Interviewer: The target is a 4,5-dioxygenase from Pseudomonadota, with this sequence: MTSSDIATITGWHAHVYFDASSRDAAWAFRETIERRFGASVQLGRFHERLVGPHPTWSYQIAFEPTQFADVVPWLVLHHGALDVFLHPNTGDELRDHRDAAAWIGRSYTLNLDALTP

The starting minibinder has this sequence: QELAGQDPERVARDLPIGRLMLAIGEPPTIDDAFQAIADAIDEFEEETGRPYEELSPEEQAVVRYFKRKLIAR

In silico complex, binder last:
């Protein structure tokens, strides 16, 4: 139903995925995001460990719905060889990661069991 | 019992990893809880110079307590 829809989105997460071979590129990309967006986004720590459902190393970009039109097109144009997992926050964590998943670059199989303890 | 019946949060106050876990508070989502736990682990390694993989059994029990508390809400 459409009313349970876009209005339920309270925010967005974009997770930049990387591994040991792409670590330097991922860090440089993180620095570029910080310069471009500053306080308009929340940048998470650069995690060189698996976190939650994410199948590779990652860092998080959190942003408000009002920033979507600035952030998402920029990521689409600038992600290079890095892959980005984008999902809304609606209060239903499993649906947000499984059904409302968007991928910039390659997609991955998430460890969704982490979200249903 | 992993902590022999002790209050996990009381035990946590005496351990560097435990203090970092206590500081997490109440993340608004499970996704945020995972991020906060990962942050605490990274901070522990930076502060102590000790690898997370070398935690003592007591430290591990405290971490398991916080993972259950923050994730299985």

Designer: Every structure and effect here is a computed prediction, and none has been confirmed by experiment.

Interviewer: The first mutant carries T29->E, D31->Y and A72->R in the binder. How does it compare with the start, our baseline?

Designer: It scores far below and has no reliable pose. In the baseline, D31 on binder helix 3 hydrogen-bonds to target H13 and H87, while T29 and A72 only graze the target. A bulky tyrosine may not fit among those histidines, but the three substitutions cannot be separated.

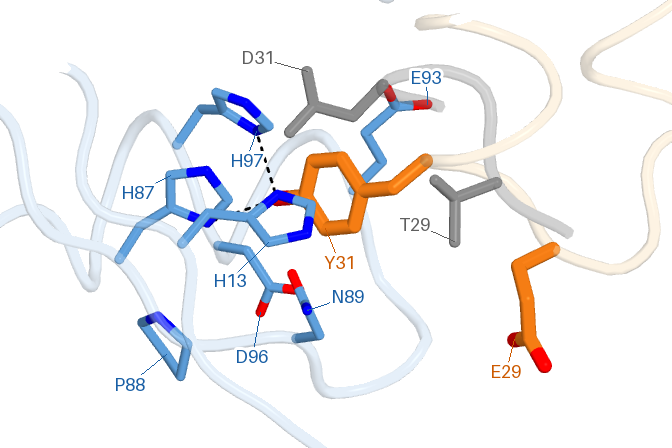
D31->Y and T29->E near target H13, H87 and E93, with old side chains gray, new ones orange and target residues blue. These views use one predicted model apiece and draw its polar contacts as dashes; the discussion ignores those that don't recur across predictions.

Interviewer: What does I41->L do?

Designer: It is expected to reduce affinity. I41, on helix 3, rests against target R49, which leucine hardly reaches. The two side chains are the same size, so their different branching probably matters.

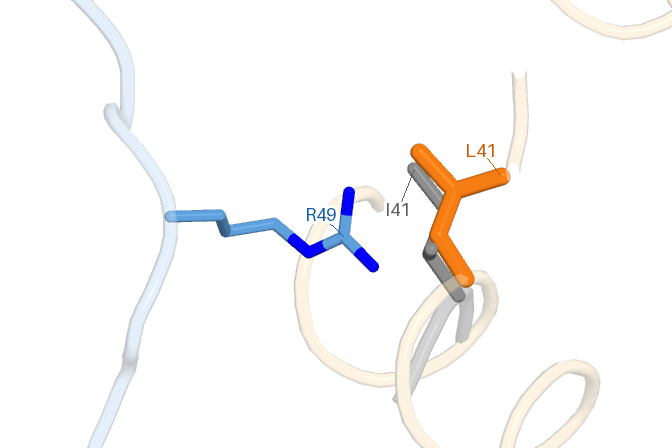
I41->L beside target R49.

Interviewer: How about I30->Y, D31->H and D42->Y?

Designer: The predicted effect is strongly negative, and the binder's placement becomes uncertain. In the baseline, I30 lies against target E93, D31 bonds to the target histidines, and D42 forms a salt bridge with target R49. Three rings could crowd this face, and two negative charges are lost as well.

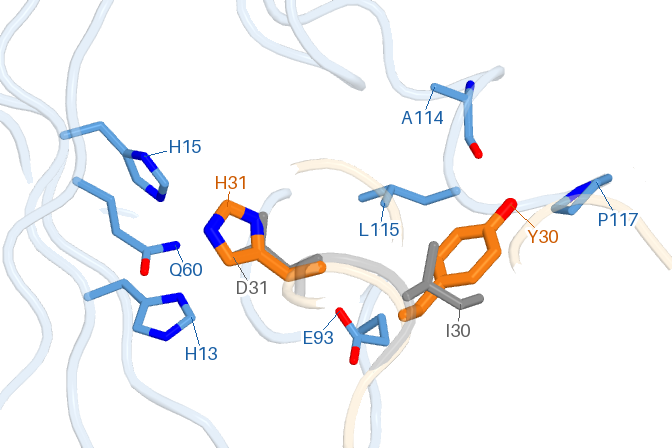
D31->H and I30->Y, overlaid on the baseline pose, near target H13, E93 and P117.

Interviewer: And E26->R, F34->N and D42->E?

Designer: That mutant is expected to be a much weaker binder, with no dependable pose. E26 is a loop residue without steady target contact, whereas F34 covers target G52 and A114. A small, polar asparagine might leave that patch bare, though no single substitution can be blamed.

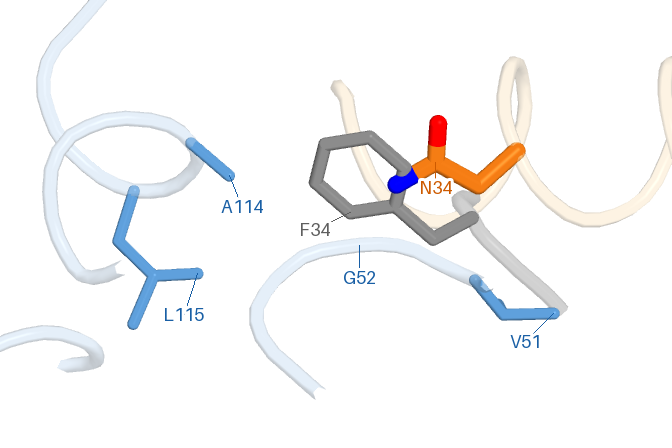
F34->N, overlaid on the baseline pose, near target G52 and A114.

Interviewer: What happens with T29->I, D39->N and E43->K?

Designer: Together they are predicted to diminish binding. Binder D39 touches target R45 and hydrogen-bonds to target H47, while binder E43 pairs with that same arginine. The mutant's pose is unreliable, but neutralizing one acid and reversing the other's charge plausibly weakens the attraction.

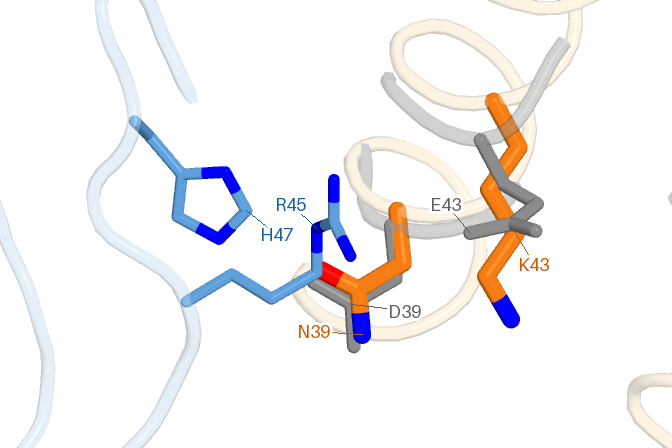
D39->N and E43->K near target R45 and H47.

Interviewer: What about D42->E alone?

Designer: It scores far above the start and becomes the baseline. Glutamate keeps the salt bridge to target R49, and also lies against target R45 and H47, hydrogen-bonding to the histidine. Its extra methylene apparently supplies the reach. Binder T29 settles against target E93, while A38, D39 and I41 give up some contact. The earlier loss with E26->R and F34->N therefore probably comes from one or both of those.

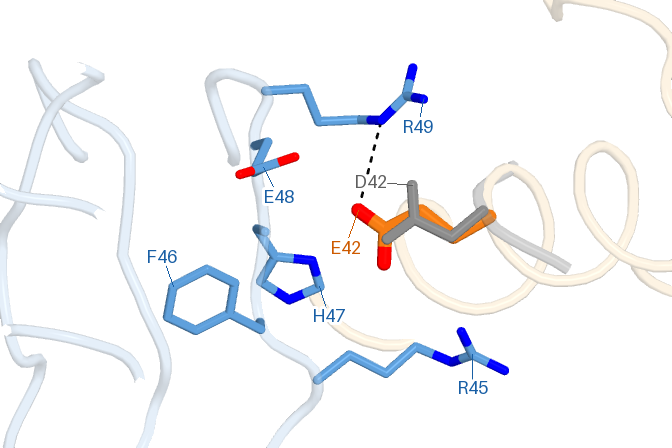
D42->E among target R45, H47 and R49.

Interviewer: With E42 carried forward, how do L3->F, A23->R and F34->H fare?

Designer: They score about level with the baseline and are not kept. Positions 3 and 23 have no steady target contact before or after. Histidine at 34 still covers target G52 and A114 and adds a hydrogen bond to the A114 backbone. Some packing by binder D31, Q35 and E42 disappears, perhaps offsetting that bond.

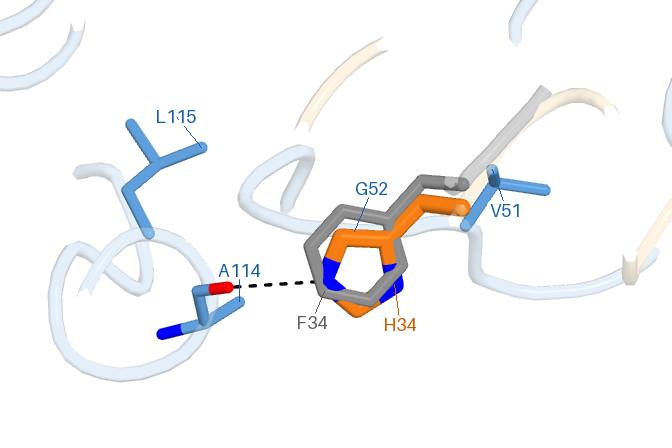
F34->H near target G52 and A114.

Interviewer: What do D39->G, E43->L and E46->Y do?

Designer: They are expected to reduce affinity sharply. All three original acids face target R45 from helix 3. Glycine gives up most of the contact at 39, leucine only brushes the arginine as E43 does, and tyrosine loses the salt bridge at 46. Binder E42 also loses packing against target R45 and H47. This suggests the arginine favors acidic neighbors, although glycine may also loosen the helix.

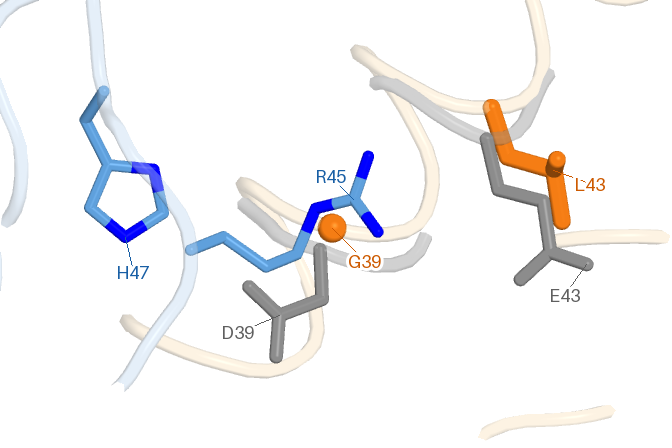
D39->G and E43->L near target R45 and H47.

Interviewer: And I30->V, D31->N and E42->Q?

Designer: The mutant scores far below the baseline and cannot be placed with confidence. Valine shortens a side chain that touches target P117. The amides preserve shape but remove the charges facing target H13 and H87 at one site, and target H47 and R49 at the other. Charge may thus matter beyond shape, though the individual effects are unknown.

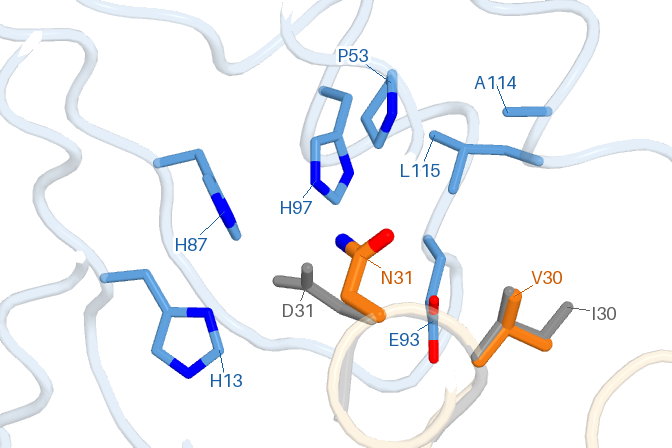
D31->N and I30->V, overlaid on the baseline pose, near target H13, H87 and E93.

Interviewer: How about T29->K, Q35->N and E43->Q?

Designer: The predicted effect is negative and large, again without a trustworthy pose. In the baseline, T29 hydrogen-bonds to target E93, and Q35 bonds to target H47 while touching target Q60. Asparagine could be too short for that role, and the other substitutions make the binder less negative overall. Either could contribute.

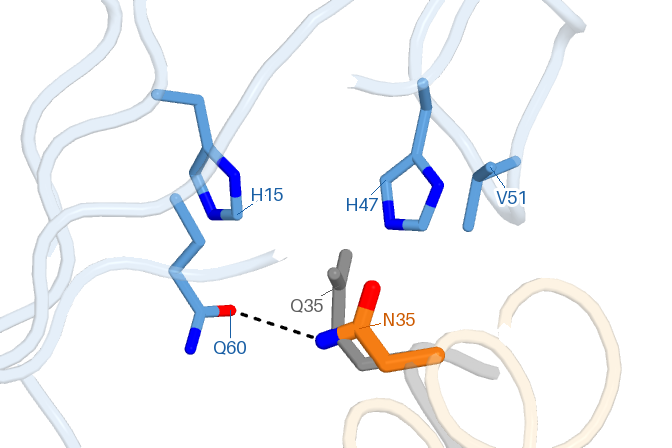
Q35->N near target H47 and Q60.

Interviewer: What does F34->H do by itself?

Designer: Its predicted effect is neutral, so the baseline stands. Histidine stays against target G52 and exchanges packing with target A114 for a hydrogen bond to its backbone. Binder Q35 also loses touch with target Q60. It looks like an even trade.

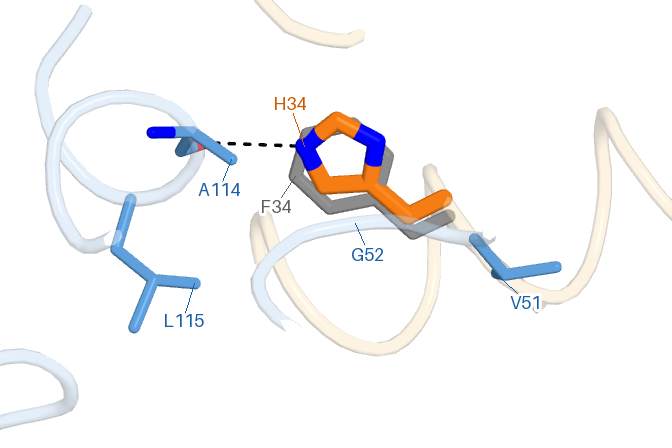
F34->H beside target V51, G52 and A114.

Interviewer: What about D31->E, E45->R and E53->D?

Designer: They are predicted to diminish binding greatly. E31 keeps the hydrogen bonds to target H13 and H87 and adds target H15, but sits near the like charge of target E93. Arginine at 45 loses the salt bridge to target R49 and may be repelled, while loop position 53 loses only a glancing contact. Binder E42 also lets go of target H47. An added hydrogen bond does not ensure a better interface.

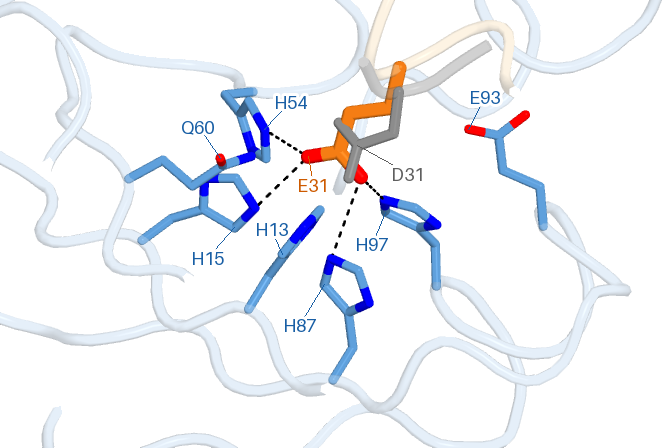
D31->E among target H13, H15, H87 and E93.

Interviewer: And R10->A, F34->H and Q60->E, all in the binder?

Designer: This mutant is expected to be a stronger binder, and all three substitutions join the baseline. H34 again touches target G52 and bonds to the backbone of target A114. Since F34->H alone is neutral, the gain presumably involves position 10 on helix 1 or position 60 on helix 4. Neither steadily touches the target, so the contacts do not explain it.

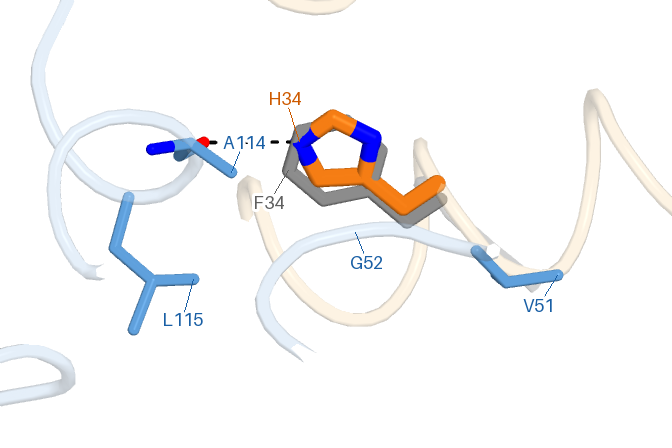
F34->H near target G52, A114 and L115.

Interviewer: From that baseline, how does T29->W fare?

Designer: It scores far below. The loop threonine rests against target E93, whereas tryptophan lies against target N89 and G91 instead. Binder E42 also loses its packing with target H47, so the large ring may shift how helix 3 sits.

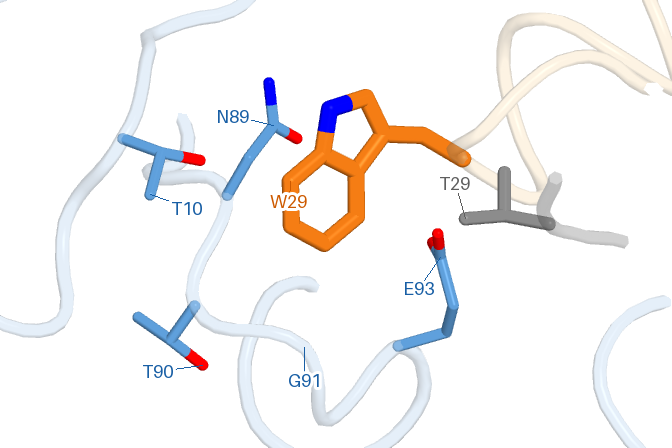
T29->W near target N89, G91 and E93.

Interviewer: What does E45->Q do?

Designer: It is expected to reduce affinity substantially. Glutamine still hydrogen-bonds to target R49, but the salt bridge is gone. Because this single substitution barely alters size, it is good evidence that the negative charge itself matters.

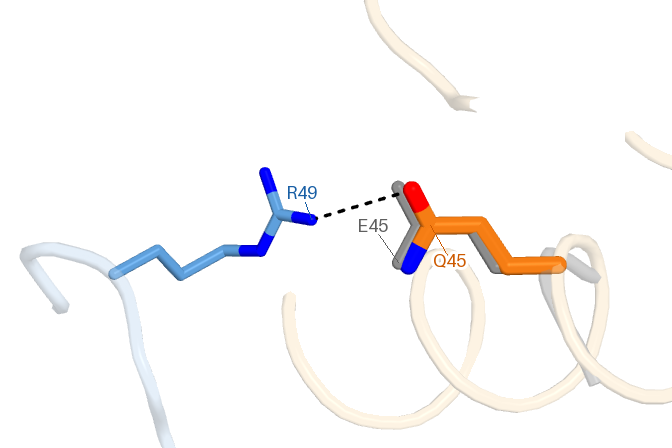
E45->Q beside target R49.

Interviewer: And I30->D?

Designer: The predicted effect is strongly negative, and no reliable pose emerges. I30 nestles against target L115 and P117 while its backbone hydrogen-bonds to target E93. Aspartate would put a charge against nonpolar groups and near another acid, which probably explains the loss.

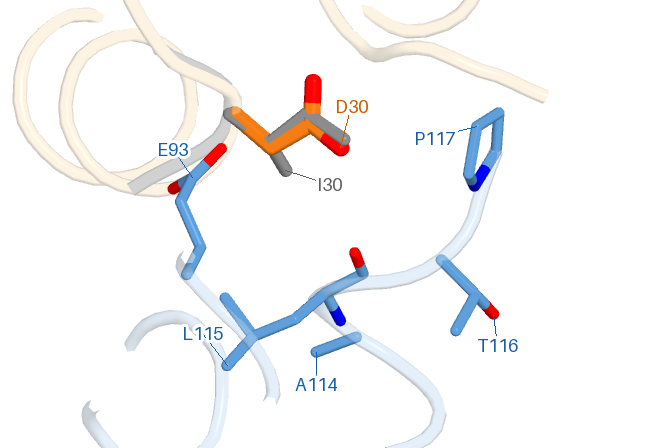
I30->D, overlaid on the baseline pose, near target E93, L115 and P117.

Interviewer: What happens with D31->G, D32->P and E42->P?

Designer: The mutant is expected to be a far weaker binder, and its placement is uncertain. It removes the side chains that bond to target H13, H47 and R49. D32 has no steady target contact, but proline lacks a backbone amide hydrogen and glycine adds flexibility, so helix 3 itself may suffer.

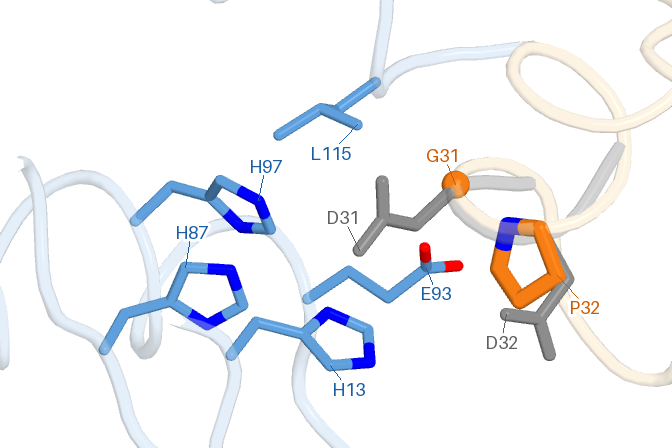
D31->G and D32->P, overlaid on the baseline pose, near target H13, H87 and E93.

Interviewer: How about D31->T, H34->Y and E42->H?

Designer: They score below the baseline. T31 hydrogen-bonds to target E93 but loses target H13. Y34 keeps the bond to the target A114 backbone and packs against that residue too. H42 engages target R45 in place of H47 and R49, while the salt bridge to R45 passes from binder E46 to D39. Losing the two acids may outweigh the new contacts, though neither loss is isolated.

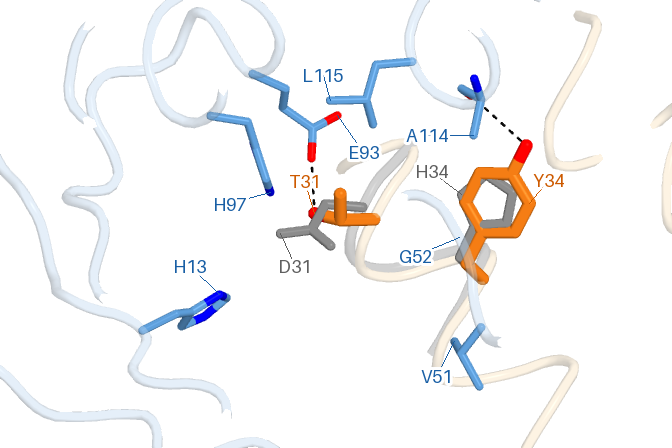
D31->T and H34->Y near target H13, G52, E93 and A114.

Interviewer: Which design is best overall?

Designer: The one with R10->A, F34->H, D42->E and Q60->E. It scores far above the start and has a confidently predicted interface. Its sequence is: QELAGQDPEAVARDLPIGRLMLAIGEPPTIDDAHQAIADAIEEFEEETGRPYEELSPEEEAVVRYFKRKLIAR

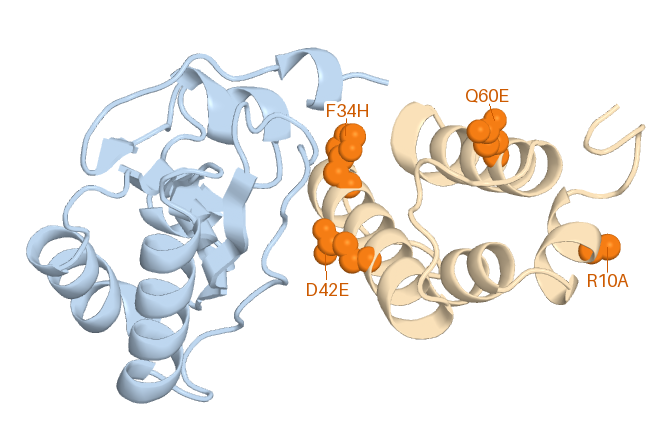
The final complex, with the target pale blue, the binder pale orange and side chains that differ from the start as orange spheres.

Interviewer: What does this target want from a binder?

Designer: The predictions favor an acidic face on helix 3. The clearest cases are glutamate at 42, long enough to engage both target H47 and R49, and glutamate at 45, whose charge pairs with R49. Binder D39, E43 and E46 surround target R45, D31 bonds to target H13, and Q35 bonds to target H47, though support for those comes only from combined substitutions.

They also favor a compact threonine at 29, a nonpolar side chain at 30 against target L115 and P117, and a ring at 34 over target G52, where phenylalanine and histidine do about equally well. At 41, isoleucine scores above leucine in the starting design. They disfavor tryptophan at 29, aspartate at 30, neutralizing or reversing the acids that face the target arginines, and probably glycine or proline in helix 3.